The binder covers a largely hydrophobic patch of β-strands on its target, a bacterial AsnC family transcriptional regulator. Charged side chains line the rim of this patch, and a loop and short helix follow it at the target's C-terminus.

Target sequence: MVTSIILLKVKRKKVNEVAEQLADIPGVSEVYSVTGKYDLVVMIRVKTNDDLAELVTGNLVNVDGVKKTDTMLSFKAFSKHDLDSMFSM

Starting design, a helical minibinder of 91 residues: SKEDEVEAREQSMSPEQVEKKIKFLRREVKILEKIFKKLKKKGKASKRLEQAMEVLEVLLEALKTANLRQKKQILFYTVKAIKQAISEINQ

Co-folded model of the target and the binder:
Amino acid sequence: MVTSIILLKVKRKKVNEVAEQLADIPGVSEVYSVTGKYDLVVMIRVKTNDDLAELVTGNLVNVDGVKKTDTMLSFKAFSKHDLDSMFSM
Amino acid sequence: SKEDEVEAREQSMSPEQVEKKIKFLRREVKILEKIFKKLKKKGKASKRLEQAMEVLEVLLEALKTANLRQKKQILFYTVKAIKQAISEINQ
Repeated sequence: MVTSIILLKVKRKKVNEVAEQLADIPGVSEVYSVTGKYDLVVMIRVKTNDDLAELVTGNLVNVDGVKKTDTMLSFKAFSKHDLDSMFSM
Repeated sequence: SKEDEVEAREQSMSPEQVEKKIKFLRREVKILEKIFKKLKKKGKASKRLEQAMEVLEVLLEALKTANLRQKKQILFYTVKAIKQAISEINQ
């Protein structure tokens, strides 16, 4: 399971619409409206790093109203290989 | 997994436990900010550390307007981002 946090800047007056669209994307677990430098925090949980990359490049950035995806933090991924190494020893 | 156990524990917290956790994590982030500032002046702050600190700032701000359920979710990610920042500092 791979988790990630993405900080988004969104077009004025489209924050709620974008948040609703993002929340419908498979792998997006939570979307919060925030104040300050960014408009939305997107919390992602997917199975693999490939799924994360596809979600970001194929789904998230193509949502109408997303202006900027400045900051993405990915936490250490558990791959099948990593898990097998940890528990098979 | 340990992450599943931590998340489950955080989801079961009472409102008082949640507020106590928020206060604790804010203090931890203040310490990390001081360390980050020193590393940044020396040109030794990695990009991943910078990203972790920026995420922490946004998450702590989001806690100000969050309801109880949202606070629990944000705290889970706040702990993860703190662990990432510490890992980057200790490299």

Every structure and binding outcome here comes from prediction, and none has been measured. All mutations are in the binder.

Problem: Ala81, in binder helix 4, rests against target Phe75. Does Ala81Leu weaken or strengthen the predicted association?

Solution: It does neither, so the starting design stays. The mutant cannot be placed reliably on the target, which leaves the leucine's fit in doubt.

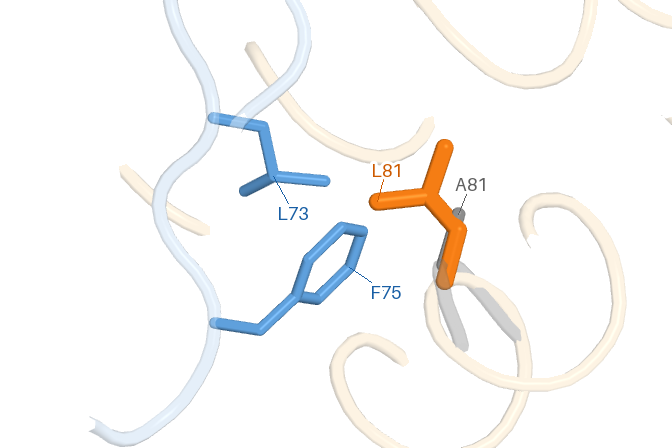
Ala81Leu laid onto the earlier pose near target Leu73 and Phe75, with the old side chain gray, the new one orange and target residues blue. Each close-up shows one of several predicted models, with close polar atoms joined by dashes; the description keeps to bonds found in a majority of the models.

Problem: Would Ala81Arg, at the same contact with target Phe75, be expected to raise or lower binding?

Solution: Lower it, most likely. No dependable pose emerges, but a long, charged side chain plausibly suits this hydrophobic spot poorly.

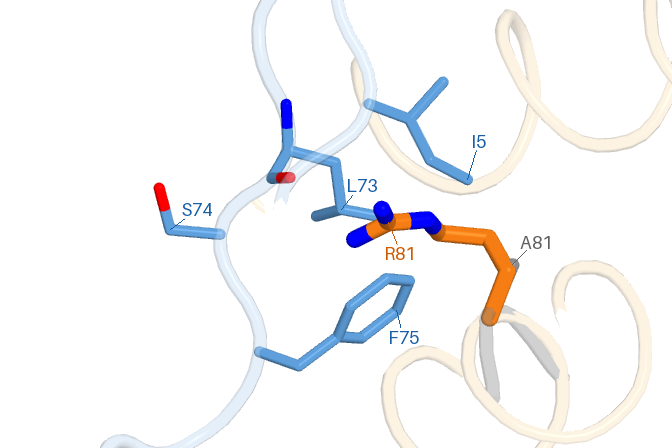
Ala81Arg laid onto the earlier pose near target Ile5, Leu73 and Phe75.

Problem: Binder Lys80, in helix 4, lies against target Thr3 and Phe75. Does Lys80Leu reduce predicted binding?

Solution: No, it increases it, and the mutation is kept. Leucine retains both contacts and adds target Phe78, probably suiting these aromatic rings better than a charged residue does. The pose also shifts, bringing binder helices 1 and 2 against the target's C-terminal residues.

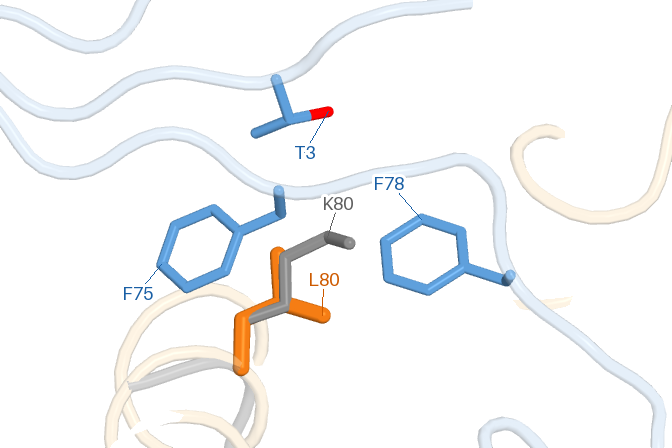
Lys80Leu near target Thr3, Phe75 and Phe78, with the old binder laid onto the new pose.

Problem: Binder Lys83, in helix 4, forms a salt bridge with target Asp82. Before I order Lys83Leu, is it expected to hurt binding?

Solution: No, it is predicted to help, and it carries forward. Leucine nestles among target Phe78, Asp82, Leu83 and Met86, where burying nonpolar surface apparently outweighs the lost salt bridge. Elsewhere, binder Asp4 gains a salt bridge to target Arg45.

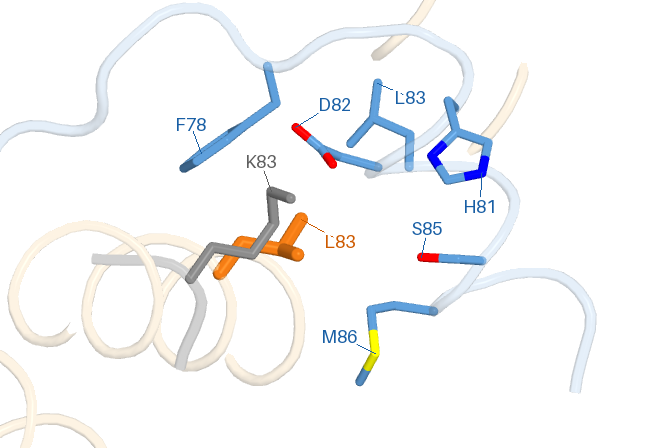
Lys83Leu with target Phe78, Asp82, Leu83 and Met86.

Problem: Binder Ala52, in helix 3, touches target Leu73. True or false: Ala52Tyr strengthens predicted binding.

Solution: False; modelled binding gets much weaker. Tyrosine reaches target Leu73 and Phe75, but binder Arg48 loses its hydrogen bond to the backbone of target Ser74. The ring may be too bulky for such a close approach.

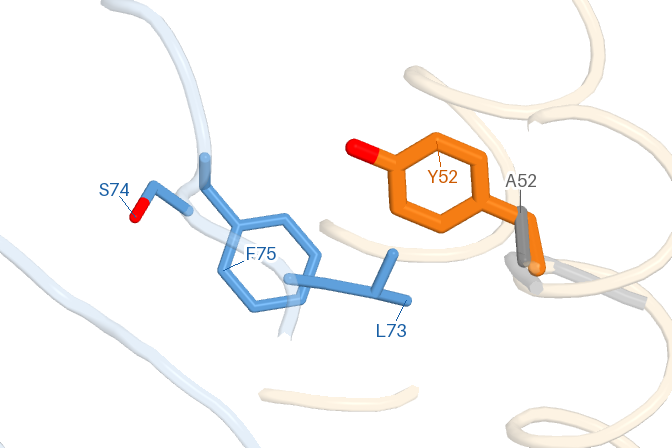
Ala52Tyr with target Leu73, Ser74 and Phe75.

Problem: Binder Leu80 now sits against target Phe75 and Phe78. Does Leu80Val weaken or strengthen the computed association?

Solution: It weakens it, so leucine stays. Valine touches the same two rings, so the contacts alone do not explain the loss. Its shorter side chain may fill the space less well.

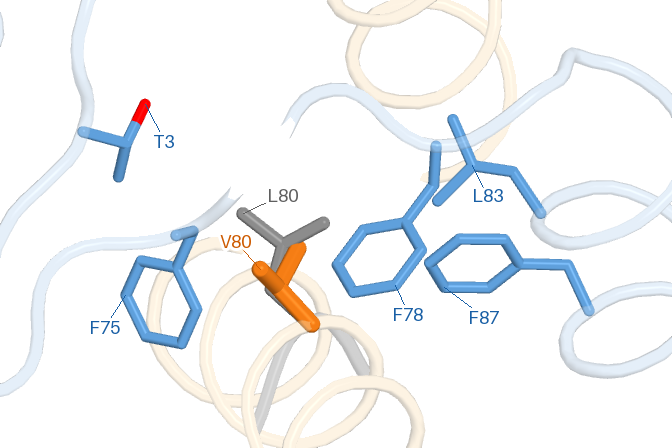
Leu80Val with target Thr3, Phe75 and Phe78.

Problem: In binder helix 1, Glu3 touches target Leu83 and Asp4 pairs with target Arg45. In helix 3, Val55 meets target Ile5, Leu7 and Leu73, while Val58 meets target Leu7, Val34 and Val41. Relative to the best design so far, would Glu3Ile + Asp4Trp + Val55Leu + Val58Ile be expected to raise or lower binding?

Solution: Lower it sharply, most likely, and the mutant's placement is uncertain. Crowding at the strands or removal of the salt bridge could be responsible, but no single mutation can be blamed.

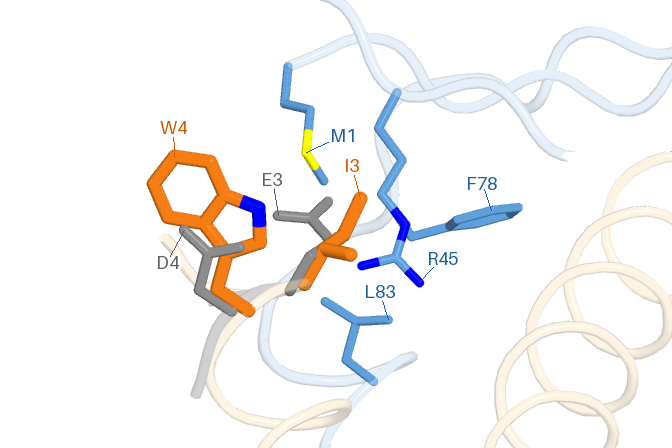
Glu3Ile and Asp4Trp with target Arg45, Phe78 and Leu83.

Problem: Binder Glu3 and Asp4 have those same partners, binder Ile74 in helix 4 touches target Tyr32, and binder Leu80 meets target Phe75 and Phe78. Does Glu3Leu + Asp4Tyr + Ile74Val + Leu80Tyr reduce predicted binding?

Solution: Yes, greatly. Binder Leu3 only grazes target Thr3, and binder Tyr4 finds no lasting partner in place of the salt bridge. The other two positions keep their contacts, with binder Tyr80 adding target Leu83. The helix 1 losses may matter, though the four effects cannot be separated.

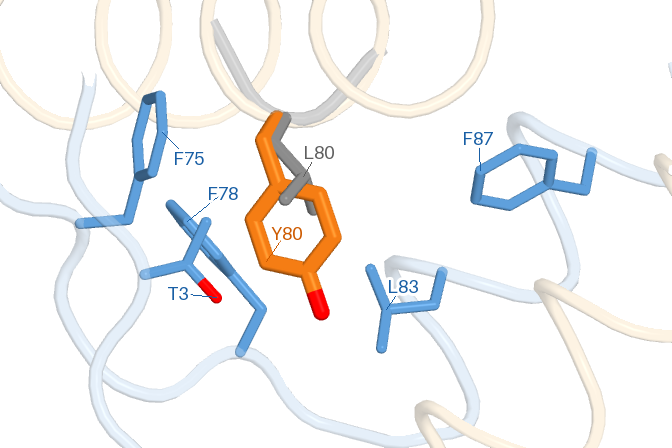
Leu80Tyr with target Phe75, Phe78 and Leu83.

Problem: Binder Lys21, in helix 2, hydrogen-bonds to the backbone of target Phe87 and leans on target Met89. Before I order Lys21Leu, is it expected to hurt binding?

Solution: Yes, predicted binding suffers badly, and no trustworthy pose remains. Leucine's side chain cannot donate a hydrogen bond, which suggests that helix 2 needs some polar link to the target's tail.

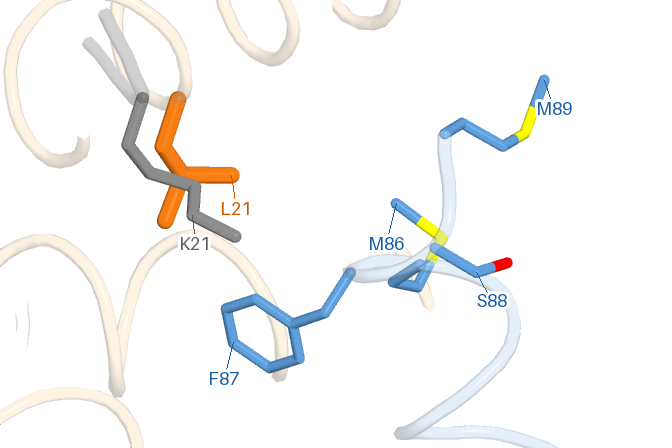
Lys21Leu with target Met86, Phe87 and Met89.

Problem: Binder Leu80 still contacts target Phe75 and Phe78. True or false: Leu80Ser strengthens predicted binding.

Solution: False; modelled binding gets weaker. Serine keeps target Phe75 but loses Phe78. As with valine, a shorter side chain seems to leave this aromatic site underfilled.

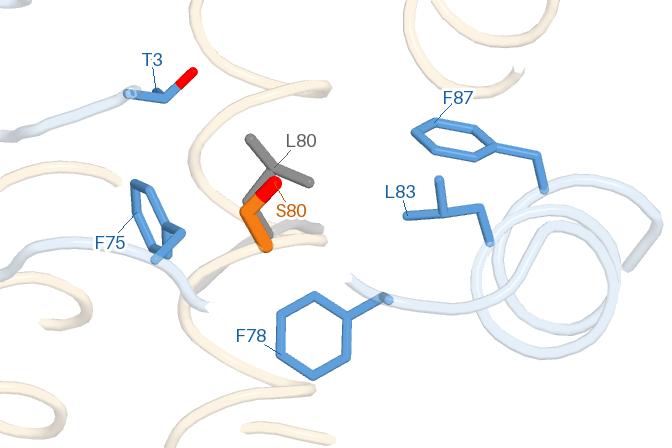
Leu80Ser with target Thr3, Phe75 and Phe78.

Problem: Binder Ala52 lies against target Leu73. Does Ala52Lys weaken or strengthen the predicted association?

Solution: It weakens it severely, and the binder's position becomes unclear. Together with the tyrosine result, this suggests there is little room here for a large side chain.

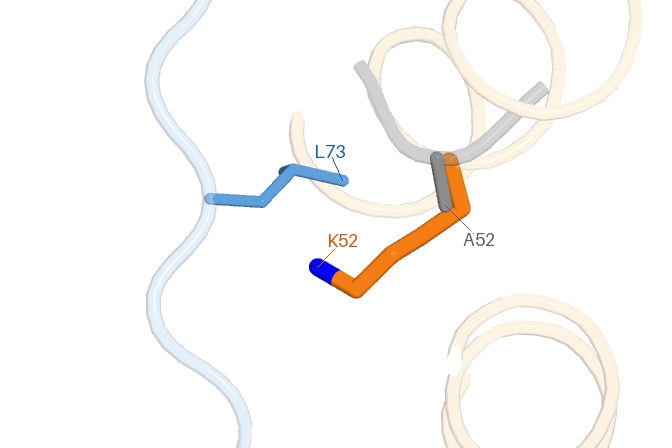
Ala52Lys with target Leu73.

Problem: Binder Phe24, in helix 2, touches target Met89. Would Phe24Ile be expected to raise or lower binding?

Solution: Neither, most likely, and phenylalanine stays. Isoleucine touches the same methionine, so this hydrophobic contact does not appear to need a ring.

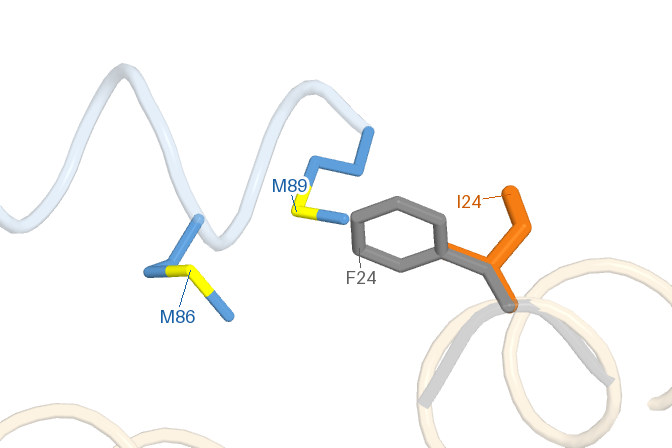
Phe24Ile with target Met86 and Met89.

Problem: Binder Gln73, in helix 4, only brushes target Glu30 and Tyr32. Does Gln73Ile reduce predicted binding?

Solution: No, it increases it, making this mutant the best design so far. Isoleucine settles against target Glu30, perhaps along its nonpolar stem, and binder Leu59 now reaches target Ile5. Closer packing seems to offset a salt bridge and a hydrogen bond lost elsewhere.

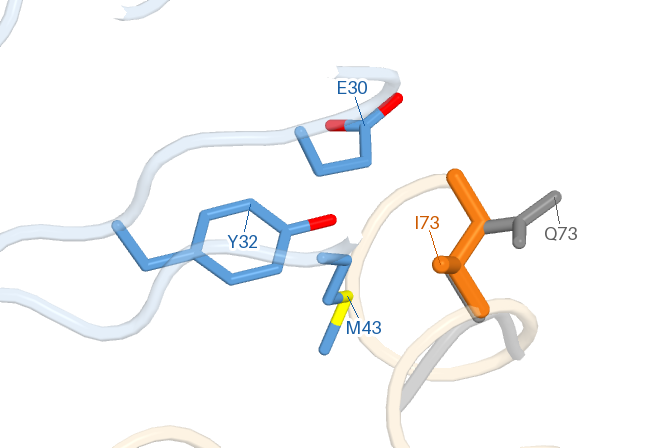
Gln73Ile with target Glu30, Tyr32 and Met43.

Problem: Binder Glu28, in helix 2, makes glancing contact with target Met86. Before I order Glu28Asp, is it expected to hurt binding?

Solution: No, it is predicted to be essentially neutral, and it is not kept. Aspartate has the same charge and the same marginal contact, which probably explains the similar result.

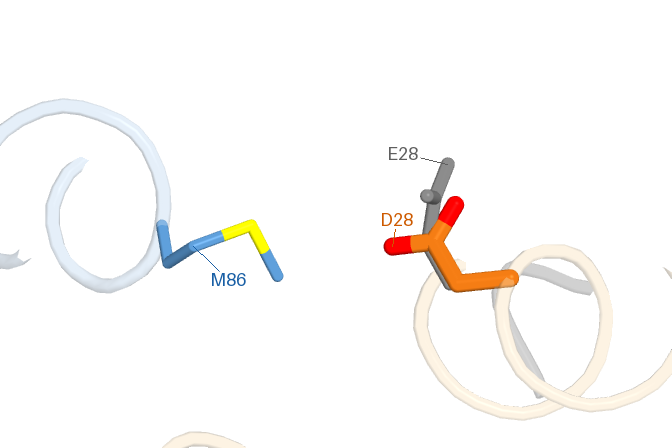
Glu28Asp with target Met86.

Problem: Binder Ile73 rests on target Glu30. True or false: Ile73Val strengthens predicted binding.

Solution: False; computed binding is essentially unchanged, and isoleucine stays. Valine touches target Glu30 and Tyr32, so either branched, nonpolar residue seems to serve.

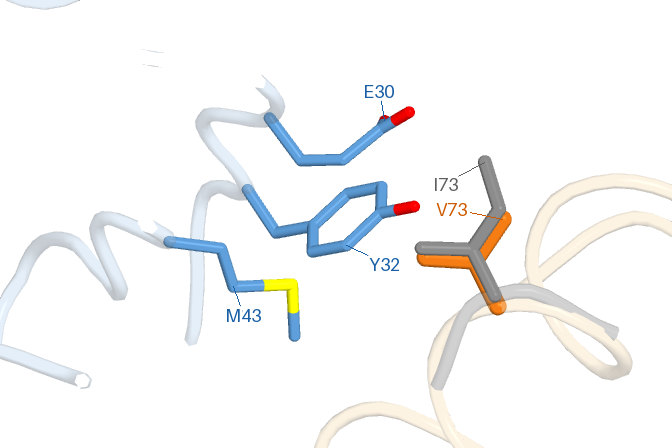
Ile73Val with target Glu30, Tyr32 and Met43.

Problem: Binder Ala62, in helix 3, scarcely reaches target Val34. Does Ala62Met weaken or strengthen the predicted association?

Solution: It strengthens it, and the mutation is kept. Methionine spans target Tyr32, Val34 and Val41, likely filling hydrophobic space that alanine leaves empty. Some neighbouring contacts give way, including those of binder Val58 with target Val34 and binder Ile74 with target Tyr32.

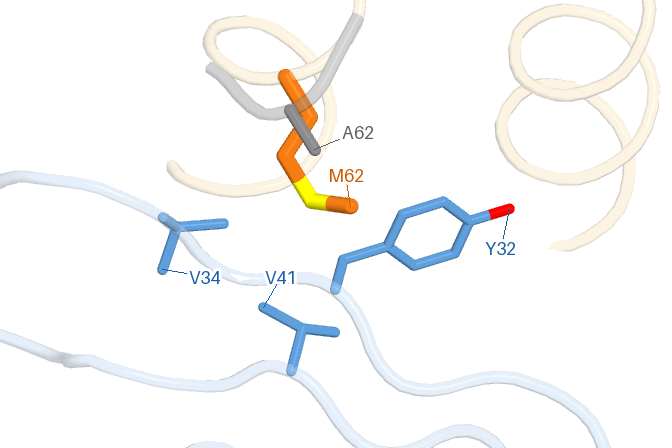
Ala62Met with target Tyr32, Val34 and Val41.

Problem: Binder Glu10, in helix 1, touches target Phe87, and binder Val58 touches target Leu7. In helix 4, binder Leu83 meets target Phe78, Asp82, Leu83 and Met86, while binder Gln84 touches target Phe78 and hydrogen-bonds to the backbone of target Lys76. Would Glu10Arg + Val58Met + Leu83Ile + Gln84Trp be expected to raise or lower binding?

Solution: Lower it by a wide margin, most likely. Binder Met58 adds target Val34, but binder Arg10 has no stable partner and binder Ile83 keeps only target Met86. The tryptophan lies on target Leu73 and Phe75 without the backbone bond. Any of these changes could contribute.

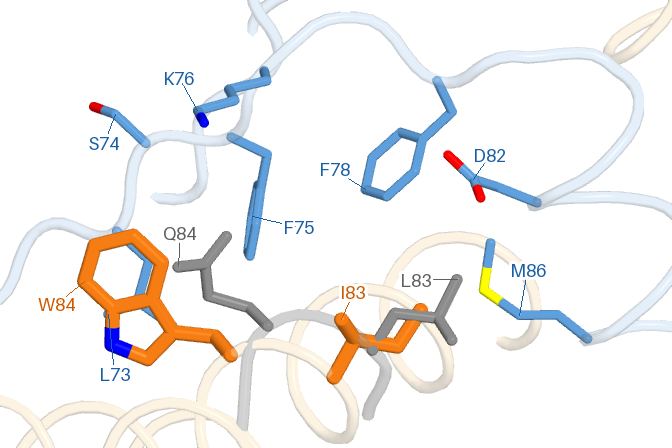
Gln84Trp and Leu83Ile with target Phe75, Lys76, Phe78 and Met86.

Problem: Binder Lys2, in helix 1, touches target Lys80. Binder Lys21 hydrogen-bonds to the target backbone at Met86 and Phe87 and touches target Met89. Binder Glu28 skims target Met86, and binder Ser87, in helix 4, hydrogen-bonds to target Lys76. Does Lys2Ala + Lys21Tyr + Glu28Lys + Ser87Val reduce predicted binding?

Solution: No, it increases it, and all four are kept. Binder Ala2 meets target Ser79 and Lys80, the tyrosine has no persistent contact, and the valine grazes target Lys76 and Phe78. Binder Lys28 hydrogen-bonds to the target backbone at Met86 and Met89. It may take over the former role of binder Lys21, though credit belongs to the set.

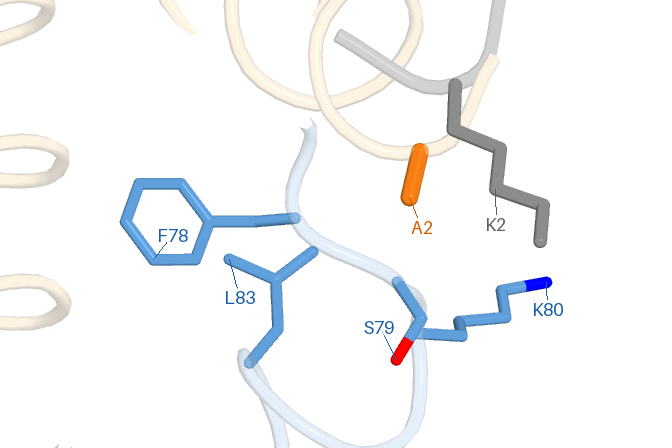
Lys2Ala with target Phe78, Ser79 and Lys80.

This mutant is the best design overall, with a confidently modelled interface and far better predicted binding than the start. It carries Lys2Ala + Lys21Tyr + Glu28Lys + Ala62Met + Gln73Ile + Lys80Leu + Lys83Leu + Ser87Val.

Final sequence: SAEDEVEAREQSMSPEQVEKYIKFLRRKVKILEKIFKKLKKKGKASKRLEQAMEVLEVLLEMLKTANLRQKKIILFYTVLAILQAIVEINQ

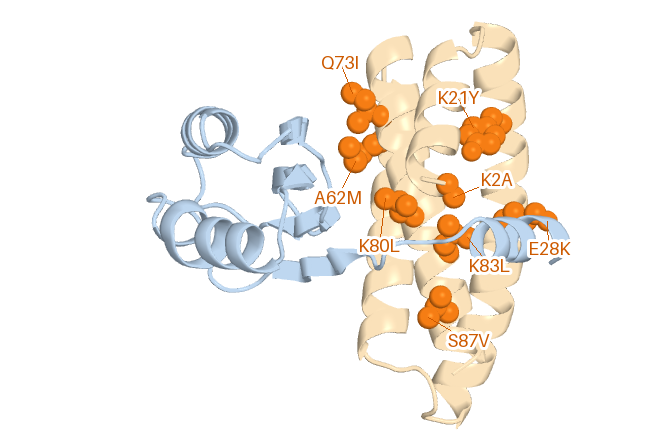
The whole final complex, with the target pale blue, the binder pale orange and side chains that differ from the start as orange spheres.

What, then, does this target want from a binder? The predictions favor well-fitted hydrophobic side chains on helices 3 and 4. Leucines at binder positions 80 and 83 cover target Phe75, Phe78, Leu83 and Met86. Methionine at 62 and isoleucine or valine at 73 extend the packing of binder Val55, Val58 and Tyr77 across the strands.

Around this core, the favored design keeps salt bridges from binder Glu7, Glu54 and Arg69 to target Arg45, Lys37 and Glu30, respectively, although no mutant tests them. The predictions also appear to favor a helix 2 lysine, at 21 or 28, that reaches the backbone of the target's tail. They disfavor removing that link without a replacement, large residues at binder position 52, arginine at 81, and side chains shorter than leucine at 80.